# Reshaping a minibinder's interface with CheY

The starting design was a 74-residue minibinder that laid a loop along an exposed strand of its target and rested its third helix against a neighbouring target helix. That target was CheY, a chemotaxis-family response regulator from Chitinophagaceae.

Target sequence: MTGFSGRYVLLAEDDIDDQEFLIEALHELDPELNVHVADSGEKAIEYLSSVTVTSFPSLIILDYNLPKINGQQILSYLKNDERYDGVTKLVWSTSNAPHYVQCCLQEGAKAYLVKPTDLGGIKKVAATMLAYCSS

Starting binder: MSKKIRLFGVYDVEFIELVRRLYERGIDDPREVLDNIIRYYEERGIEVELIEDEEDLLDFLEDLLEFIEEEENQ

Modelled complex:
């Protein structure tokens, strides 16, 4: 019997607090959801390059502000890999500069989400993220 | 009747296209654009909530409108 991962989200995020806040909000909304964390852009690319057909994430969430290899560069990598065409990709960031938003949407992001400053906002953002996944 | 909520601070193709449509109708003031988009959702039974500072959203709209203007000029 081949192993397979349950439904999961790939989260590329280097800030521990942002990781914990989002993961807690996601788990509150879907306790069965697994979250795989890549804490750098390099680790995210390494993980995504090694994924087999039975272990693709149901949703990819990318912090735009990753050092060295940022969220847009990860999107560009994914755009060049047809295996990921059917996987929803989201960017979340403290910045909403229109150039970043437009470039991410052009590179295949479904949405660009501003990181809220409070836990109530994070819960609302998490619900929005999951709604993109279930549609 | 369930309520739907649209978060401002989530930028997708739909949001960008609403701004483009308003710009094409001659609406290019950021506050007027924001008010029109809020009305658009409210008329459809969708409540709008901001998850970012209104001033930051207006700054974003001003910059986006400039981007759209440049794109229309090629």

Binder Gly9 and Tyr11 made backbone hydrogen bonds with target Val114 and Tyr112. The binder's Phe60, Asp63 and Leu64 gathered around target Pro98, while its Leu7 and Glu49 met target Lys124. Throughout, residues numbered 96 and above belong to the target.

Every structure and outcome here came from a model's prediction, and none from the bench. Each mutant was compared with its parent, the best design up to that point.

## Ile51→Lys

Ile51→Lys was predicted to weaken binding. From its loop, the isoleucine had grazed target Val114, Pro116 and Val125, a nonpolar patch probably ill suited to a charge. Lysine found no stable partner, and binder Leu7 and Glu49 both let go of Lys124.

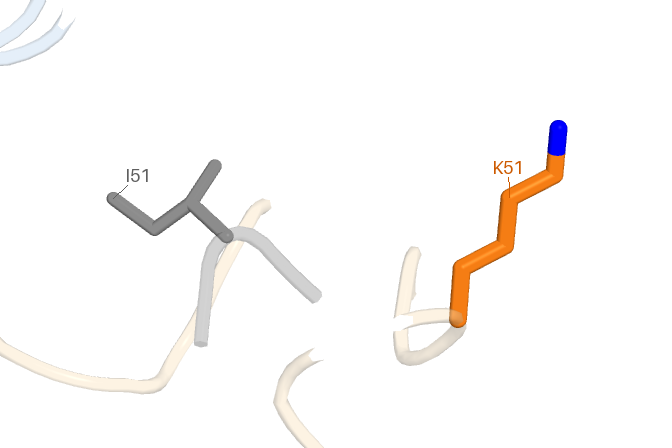
Ile51→Lys with the parent overlaid on the new pose, old side chain gray and new orange; target residues, otherwise blue, are too distant to appear. In every panel, a dashed line is a polar contact in that particular model; the text goes by what most predictions agree on, which may be fewer bonds.

## Ser2→Asn

With Ser2→Asn, predicted binding was essentially unchanged. Neither residue engaged the target from this loop near the start of the chain, and the parent was kept.

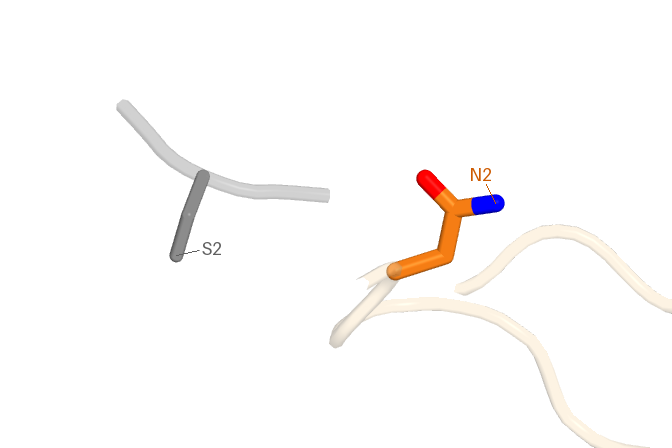
Ser2→Asn with the parent overlaid and no target residue nearby.

## Leu7→Thr, Glu52→Asp and Leu64→Ala

Combining Leu7→Thr, Glu52→Asp and Leu64→Ala reduced predicted binding. In the first strand, Thr7 lost leucine's contact with target Lys124. In a loop, Asp52 gave up glutamate's hydrogen bond to Asn96 and its packing against Val114. Ala64 still touched Pro98. Shorter reach may explain the loss, though no single mutation could be blamed.

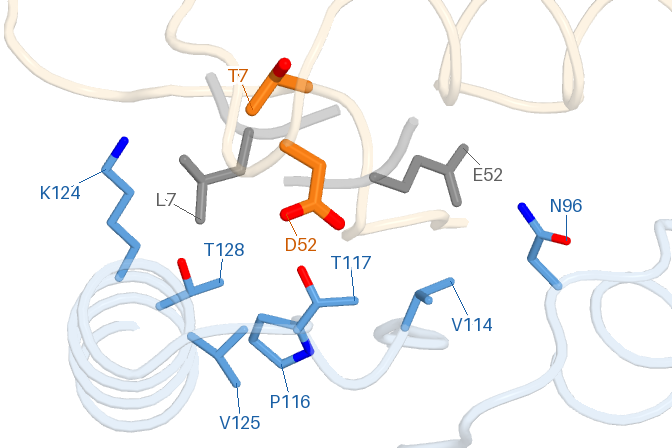
Glu52→Asp and Leu7→Thr with target Asn96, Val114 and Lys124.

## Glu52→Leu, Phe60→Trp and Asp63→Lys

The mutant carrying Glu52→Leu, Phe60→Trp and Asp63→Lys ranked lower. Leu52 stayed against target Val114 but could not hydrogen-bond to Asn96. Trp60 kept phenylalanine's partners and added a bond to the Asn96 backbone, while Lys63 remained on Pro98. So even an exchange offered no clear explanation.

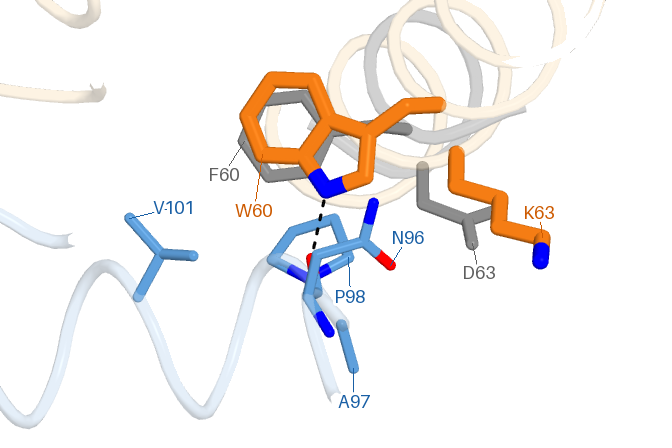
Phe60→Trp and Asp63→Lys beside target Asn96, Pro98 and Val101.

## Arg6→Glu, Ile51→Leu and Leu64→His

Predicted affinity fell sharply with Arg6→Glu, Ile51→Leu and Leu64→His. Glu6 brushed target Lys124, Leu51 settled against that same lysine, and His64 kept the Pro98 contact, while binder Phe60 lost Val101. Polar histidine may have suited the proline ring less well than leucine, but its effect was not isolated.

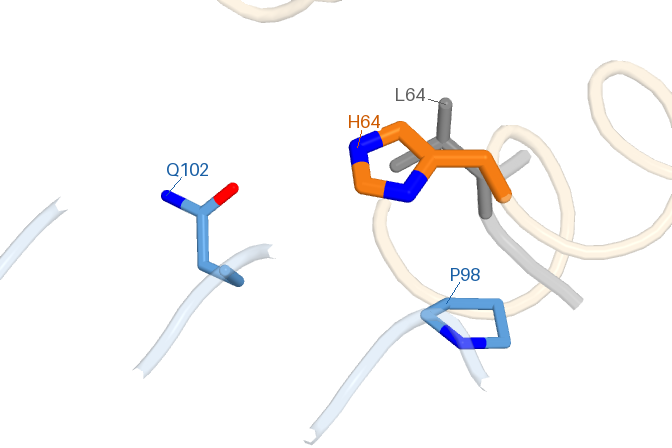
Leu64→His beside target Pro98 and Gln102.

## Leu7→Ile, Arg20→Gln and Asp63→Phe

Together, Leu7→Ile, Arg20→Gln and Asp63→Phe were predicted to be deleterious. Ile7 still met target Lys124 and Phe63 still met Pro98. Only a faint contact between Arg20, in the binder's first helix, and Gln102 disappeared, leaving the cause unclear.

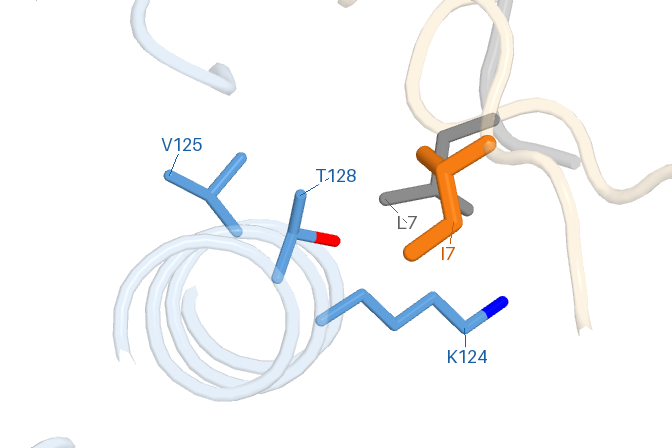
Leu7→Ile with target Lys124, Val125 and Thr128.

## Gly9→Lys, Val10→Ile and Ile51→Thr

Gly9→Lys, Val10→Ile and Ile51→Thr greatly reduced predicted binding. Lys9 kept the backbone bond to target Val114 and also leaned on it, while Ile10 retained Leu113 and Thr128. However, Thr51 had no lasting contact, and binder Leu7 and Glu52 lost their packing. A side chain at position 9 may have crowded those neighbours away.

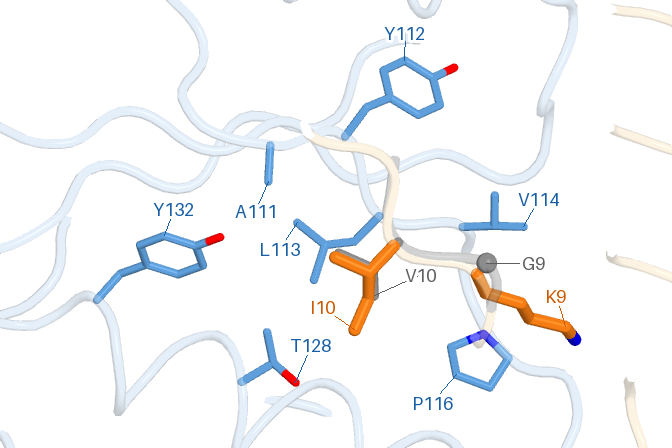
Val10→Ile and Gly9→Lys with target Leu113, Val114 and Thr128.

## Glu52→Ile, Leu64→Met and Glu71→Gln

Glu52→Ile, Leu64→Met and Glu71→Gln improved predicted binding, and all three passed into the new parent. Ile52 gave up the hydrogen bond to target Asn96 but offered Val114 a fully nonpolar partner. Met64 stayed on Pro98, and position 71 remained out of contact. Nearby, binder Ile51 gained Lys124, while Val10 lost Thr128.

A better hydrophobic match at Val114 was a plausible reason. Yet the similar Leu52 had appeared in a lower-ranking combination, so the credit belonged to the set.

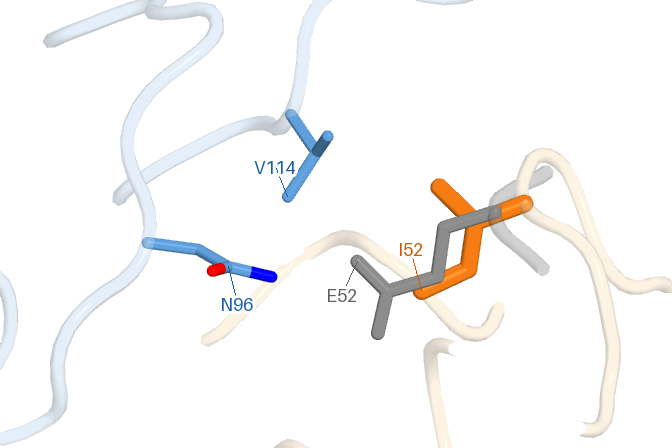
Glu52→Ile beside target Asn96 and Val114.

## Phe60→Asn

Phe60→Asn ranked lower than this new parent. The aromatic ring had spanned target Asn96, Pro98 and Val101, whereas asparagine reached only Asn96. It formed a hydrogen bond there, which apparently could not repay the lost nonpolar coverage.

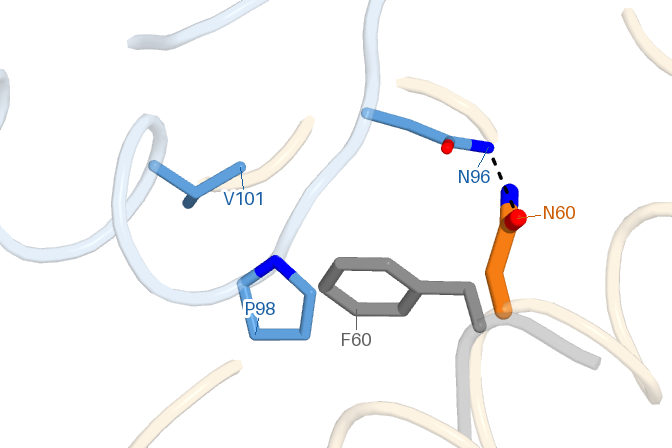
Phe60→Asn with target Asn96, Pro98 and Val101.

## Val10→Ser, Glu49→Asn and Phe67→Tyr

Predicted affinity fell with Val10→Ser, Glu49→Asn and Phe67→Tyr. Ser10 still touched target Leu113, though serine offers less nonpolar surface. Asn49 lost the salt bridge to Lys124. Tyr67 kept only Gln102, where the parent's phenylalanine had also reached Pro98 and His99. Any of these could have contributed.

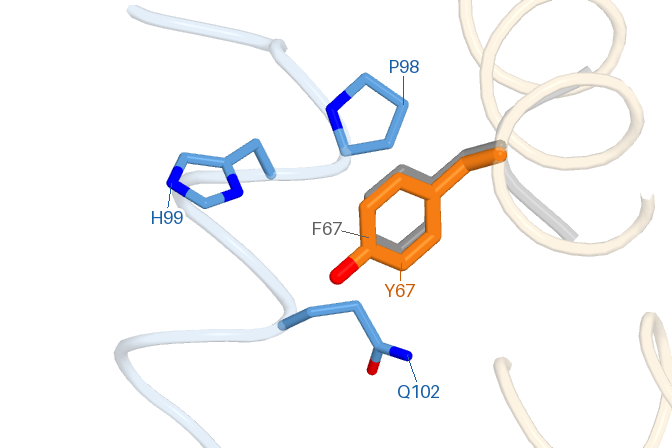
Phe67→Tyr beside target Pro98, His99 and Gln102.

## Leu7→Asp

Leu7→Asp was predicted to be neutral, so leucine stayed. Aspartate exchanged packing against target Lys124 for a hydrogen bond to Thr128, and binder Arg20 gained one to Gln102. These perhaps offset the loss of Glu49's salt bridge and of the contacts that Gly9 and Tyr11 had made with Val114.

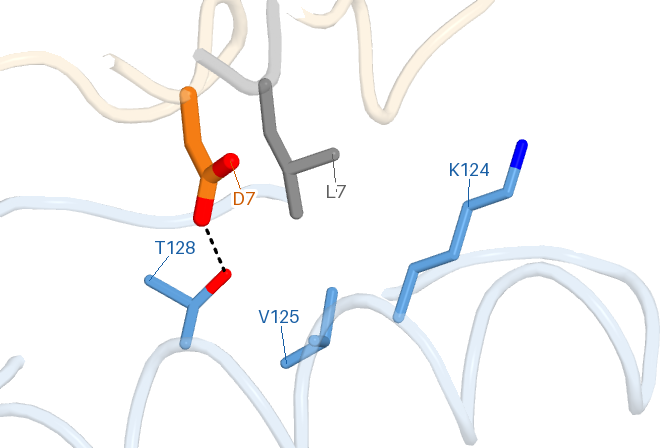
Leu7→Asp with target Lys124, Val125 and Thr128.

## Val10→Trp, Ile51→Glu and Met64→Val

The combination of Val10→Trp, Ile51→Glu and Met64→Val ranked far lower. The parent's residues had covered target Leu113, Pro116, Lys124 and Pro98, but the mutant could not be placed reliably, so its contacts were unknown. Excess bulk at 10 or a charge at 51 were only guesses at the cause.

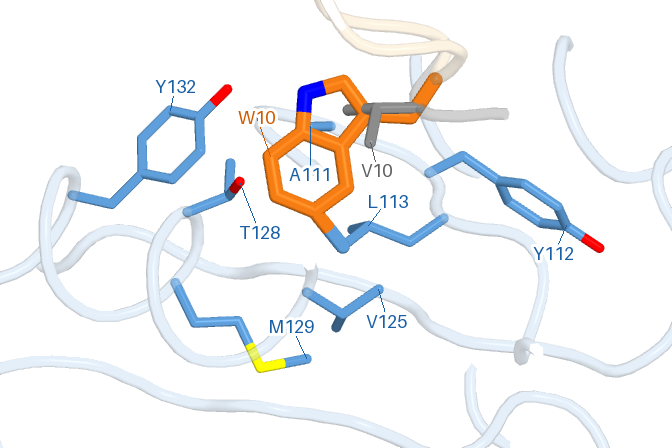
Val10→Trp with target Leu113, Thr128 and Tyr132.

## Gly9→Ile, Asp12→Tyr and Ile52→Tyr

Gly9→Ile, Asp12→Tyr and Ile52→Tyr were predicted to weaken binding severely. Ile9 kept its backbone bond and pressed against target Val114 and Val125, Tyr12 stayed on Ala111, and Tyr52 moved from Val114 to Pro116. The whole binder shifted and Leu7 left Lys124, suggesting that the added bulk did not fit the original arrangement.

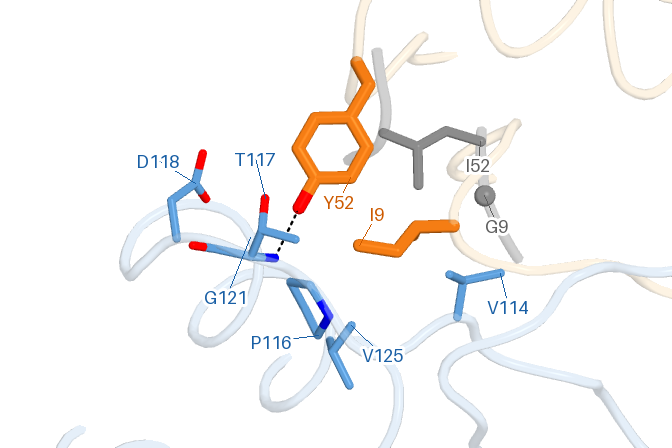
Gly9→Ile and Ile52→Tyr with target Val114, Pro116 and Val125.

## Arg20→His, Ile51→Phe and Ile52→Trp

Predicted binding was reduced by Arg20→His, Ile51→Phe and Ile52→Trp. His20 gained a hydrogen bond to target Gln102. Phe51 kept Lys124 but ceded Pro116 to Trp52, which left Val114, and binder Leu7 and Glu49 lost Lys124. Two adjacent aromatic rings may have been too large for this loop.

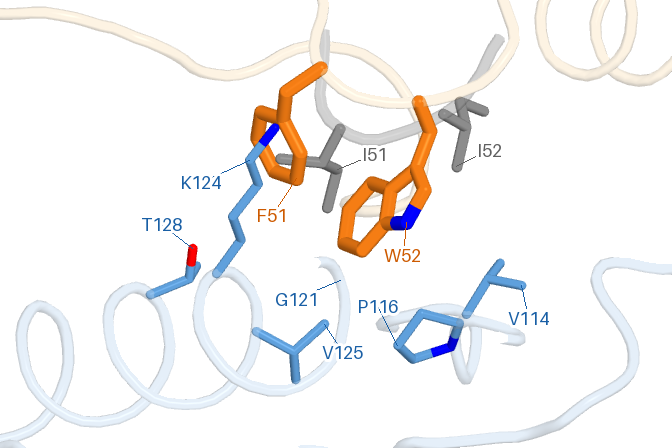
Ile51→Phe and Ile52→Trp, parent overlaid, with target Val114, Pro116 and Lys124.

## Asp12→Phe

With Asp12→Phe alone, predicted affinity fell steeply. Phenylalanine touched target Ala111 just as aspartate had, but farther away binder Leu7 and Glu49 lost Lys124, and Ile52 lost Val114. New contacts from Val10 and Arg20 evidently did not compensate. The small, charged residue may have helped seat the loop.

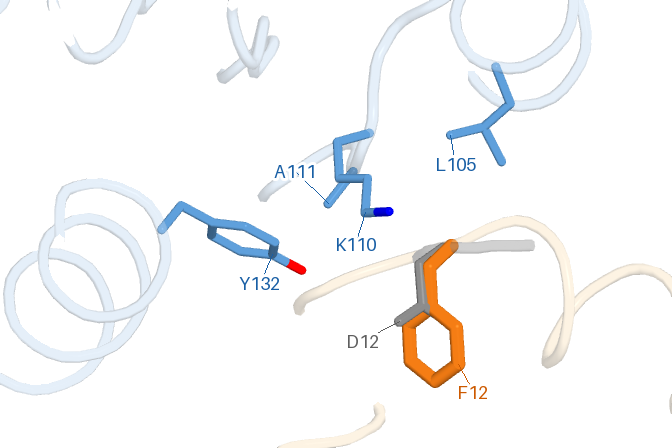
Asp12→Phe beside target Lys110, Ala111 and Tyr132.

## Glu49→Phe

With Glu49→Phe alone, predicted affinity rose, and this mutant became the parent. In the binder's second strand, the salt bridge to target Lys124 gave way to a ring lying against the same residue. Lysine carries a long hydrocarbon stem beneath its charge, which probably suited the aromatic face.

Changes elsewhere may also have helped. Binder Asp12 gained a hydrogen bond to Tyr132, Asp56 gained a backbone hydrogen bond to Asn96, and Phe60 reached Ala97, although Ile51 left Lys124 and Phe67 left Pro98 and His99.

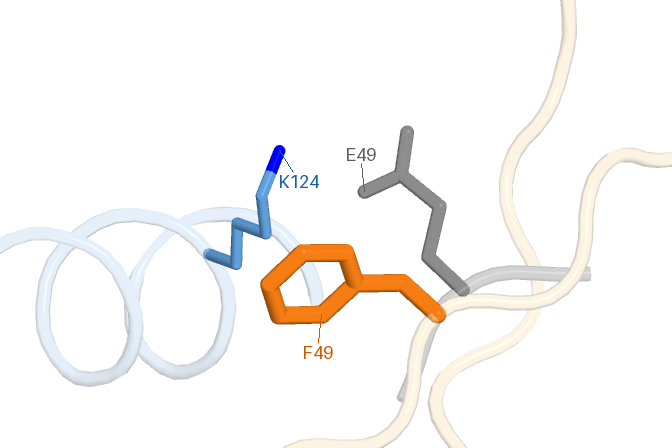
Glu49→Phe beside target Lys124.

## Arg6→Phe, Gly9→Phe and Val10→Leu

Arg6→Phe, Gly9→Phe and Val10→Leu were predicted to be strongly deleterious. Phe6 found no partner, Phe9 added packing against target Leu113 and Val125, and Leu10 added Ala111. Meanwhile, binder Leu7 lost Val125, and the new hydrogen bonds from Asp12 and Asp56 vanished. Crowding at position 9 again seemed possible, although glycine was never replaced alone.

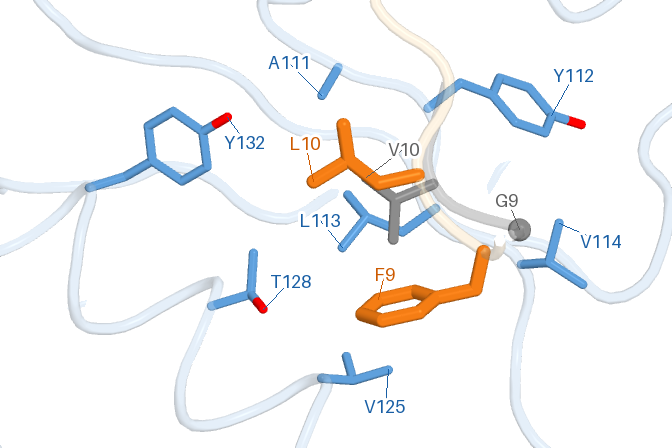
Gly9→Phe and Val10→Leu with target Ala111, Leu113 and Val125.

## Leu7→Met

Leu7→Met ranked far lower. Leucine had rested on target Lys124 and Val125, while methionine only skimmed Thr128. Binder Asp12, Ile51 and Phe60 also lost contacts. Leucine's branched shape seemed to matter in this parent, even though an earlier one had tolerated aspartate with its compensating hydrogen bond.

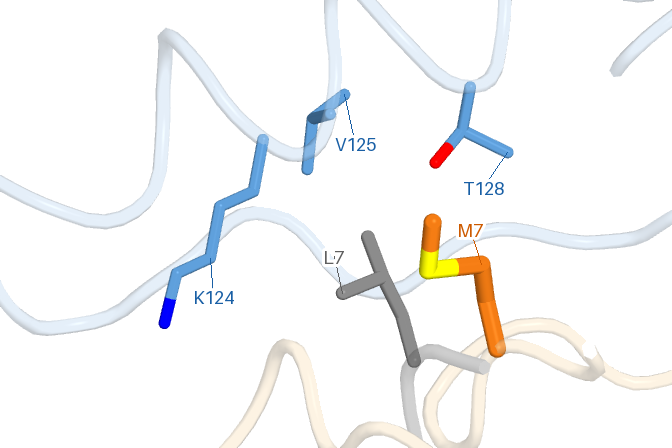
Leu7→Met with target Lys124, Val125 and Thr128.

## Asp12→Met

Predicted binding was greatly reduced by Asp12→Met. Methionine kept the contact with target Ala111 but lost the hydrogen bond to Tyr132, while binder Ile51 left Pro116 and Phe60 left Ala97. That bond was probably only part of the reason, since replacing Asp12 had been costly before it appeared.

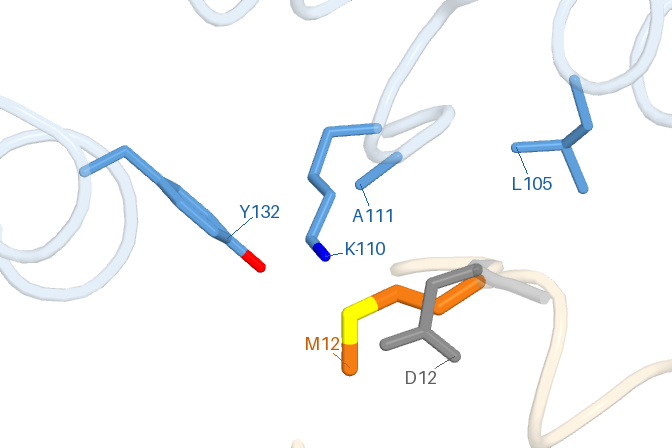
Asp12→Met beside target Lys110, Ala111 and Tyr132.

## Glu49→Phe, Glu52→Ile, Leu64→Met and Glu71→Gln together

The best design carried these four mutations. It ranked far higher than the starting design, and its interface was predicted with confidence.

Final binder: MSKKIRLFGVYDVEFIELVRRLYERGIDDPREVLDNIIRYYEERGIEVFLIIDEEDLLDFLEDMLEFIEEQENQ

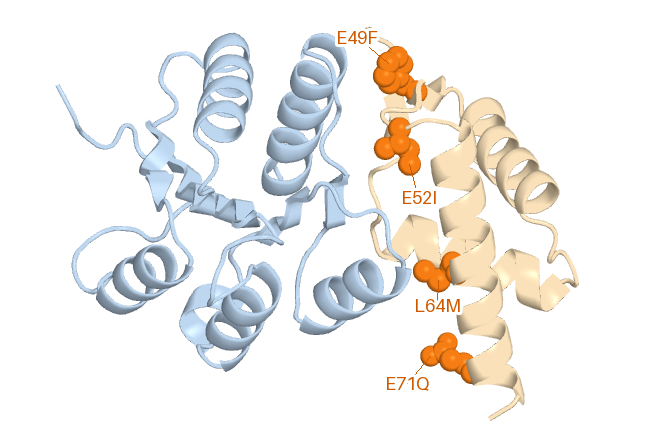
The final complex, with the target pale blue, the binder pale orange and the mutated side chains as orange spheres.

Against this target, the predictions favored a binder loop that paired with the strand at Tyr112 and Val114 through the backbones of Tyr11 and Gly9. That loop did best with glycine at 9, valine at 10 against Leu113, and aspartate at 12 near Ala111 and Tyr132.

On one side, they favored phenylalanine at binder position 60 across target Asn96, Pro98 and Val101, accompanied by Met64 and Phe67. On the other, they favored Leu7 and Phe49 against Lys124, with medium-sized nonpolar residues at 51 and 52 over Pro116 and Val114. Support for the choices at 9, 10, 52, 64 and 67 came only from combined mutations.

The changes to avoid, by these predictions, were bulky side chains at 9, large nonpolar ones at 12, methionine at 7, a charge at 51, large aromatics at 51 and 52, and a small polar residue at 60. An extra local contact seldom paid when established contacts elsewhere came loose.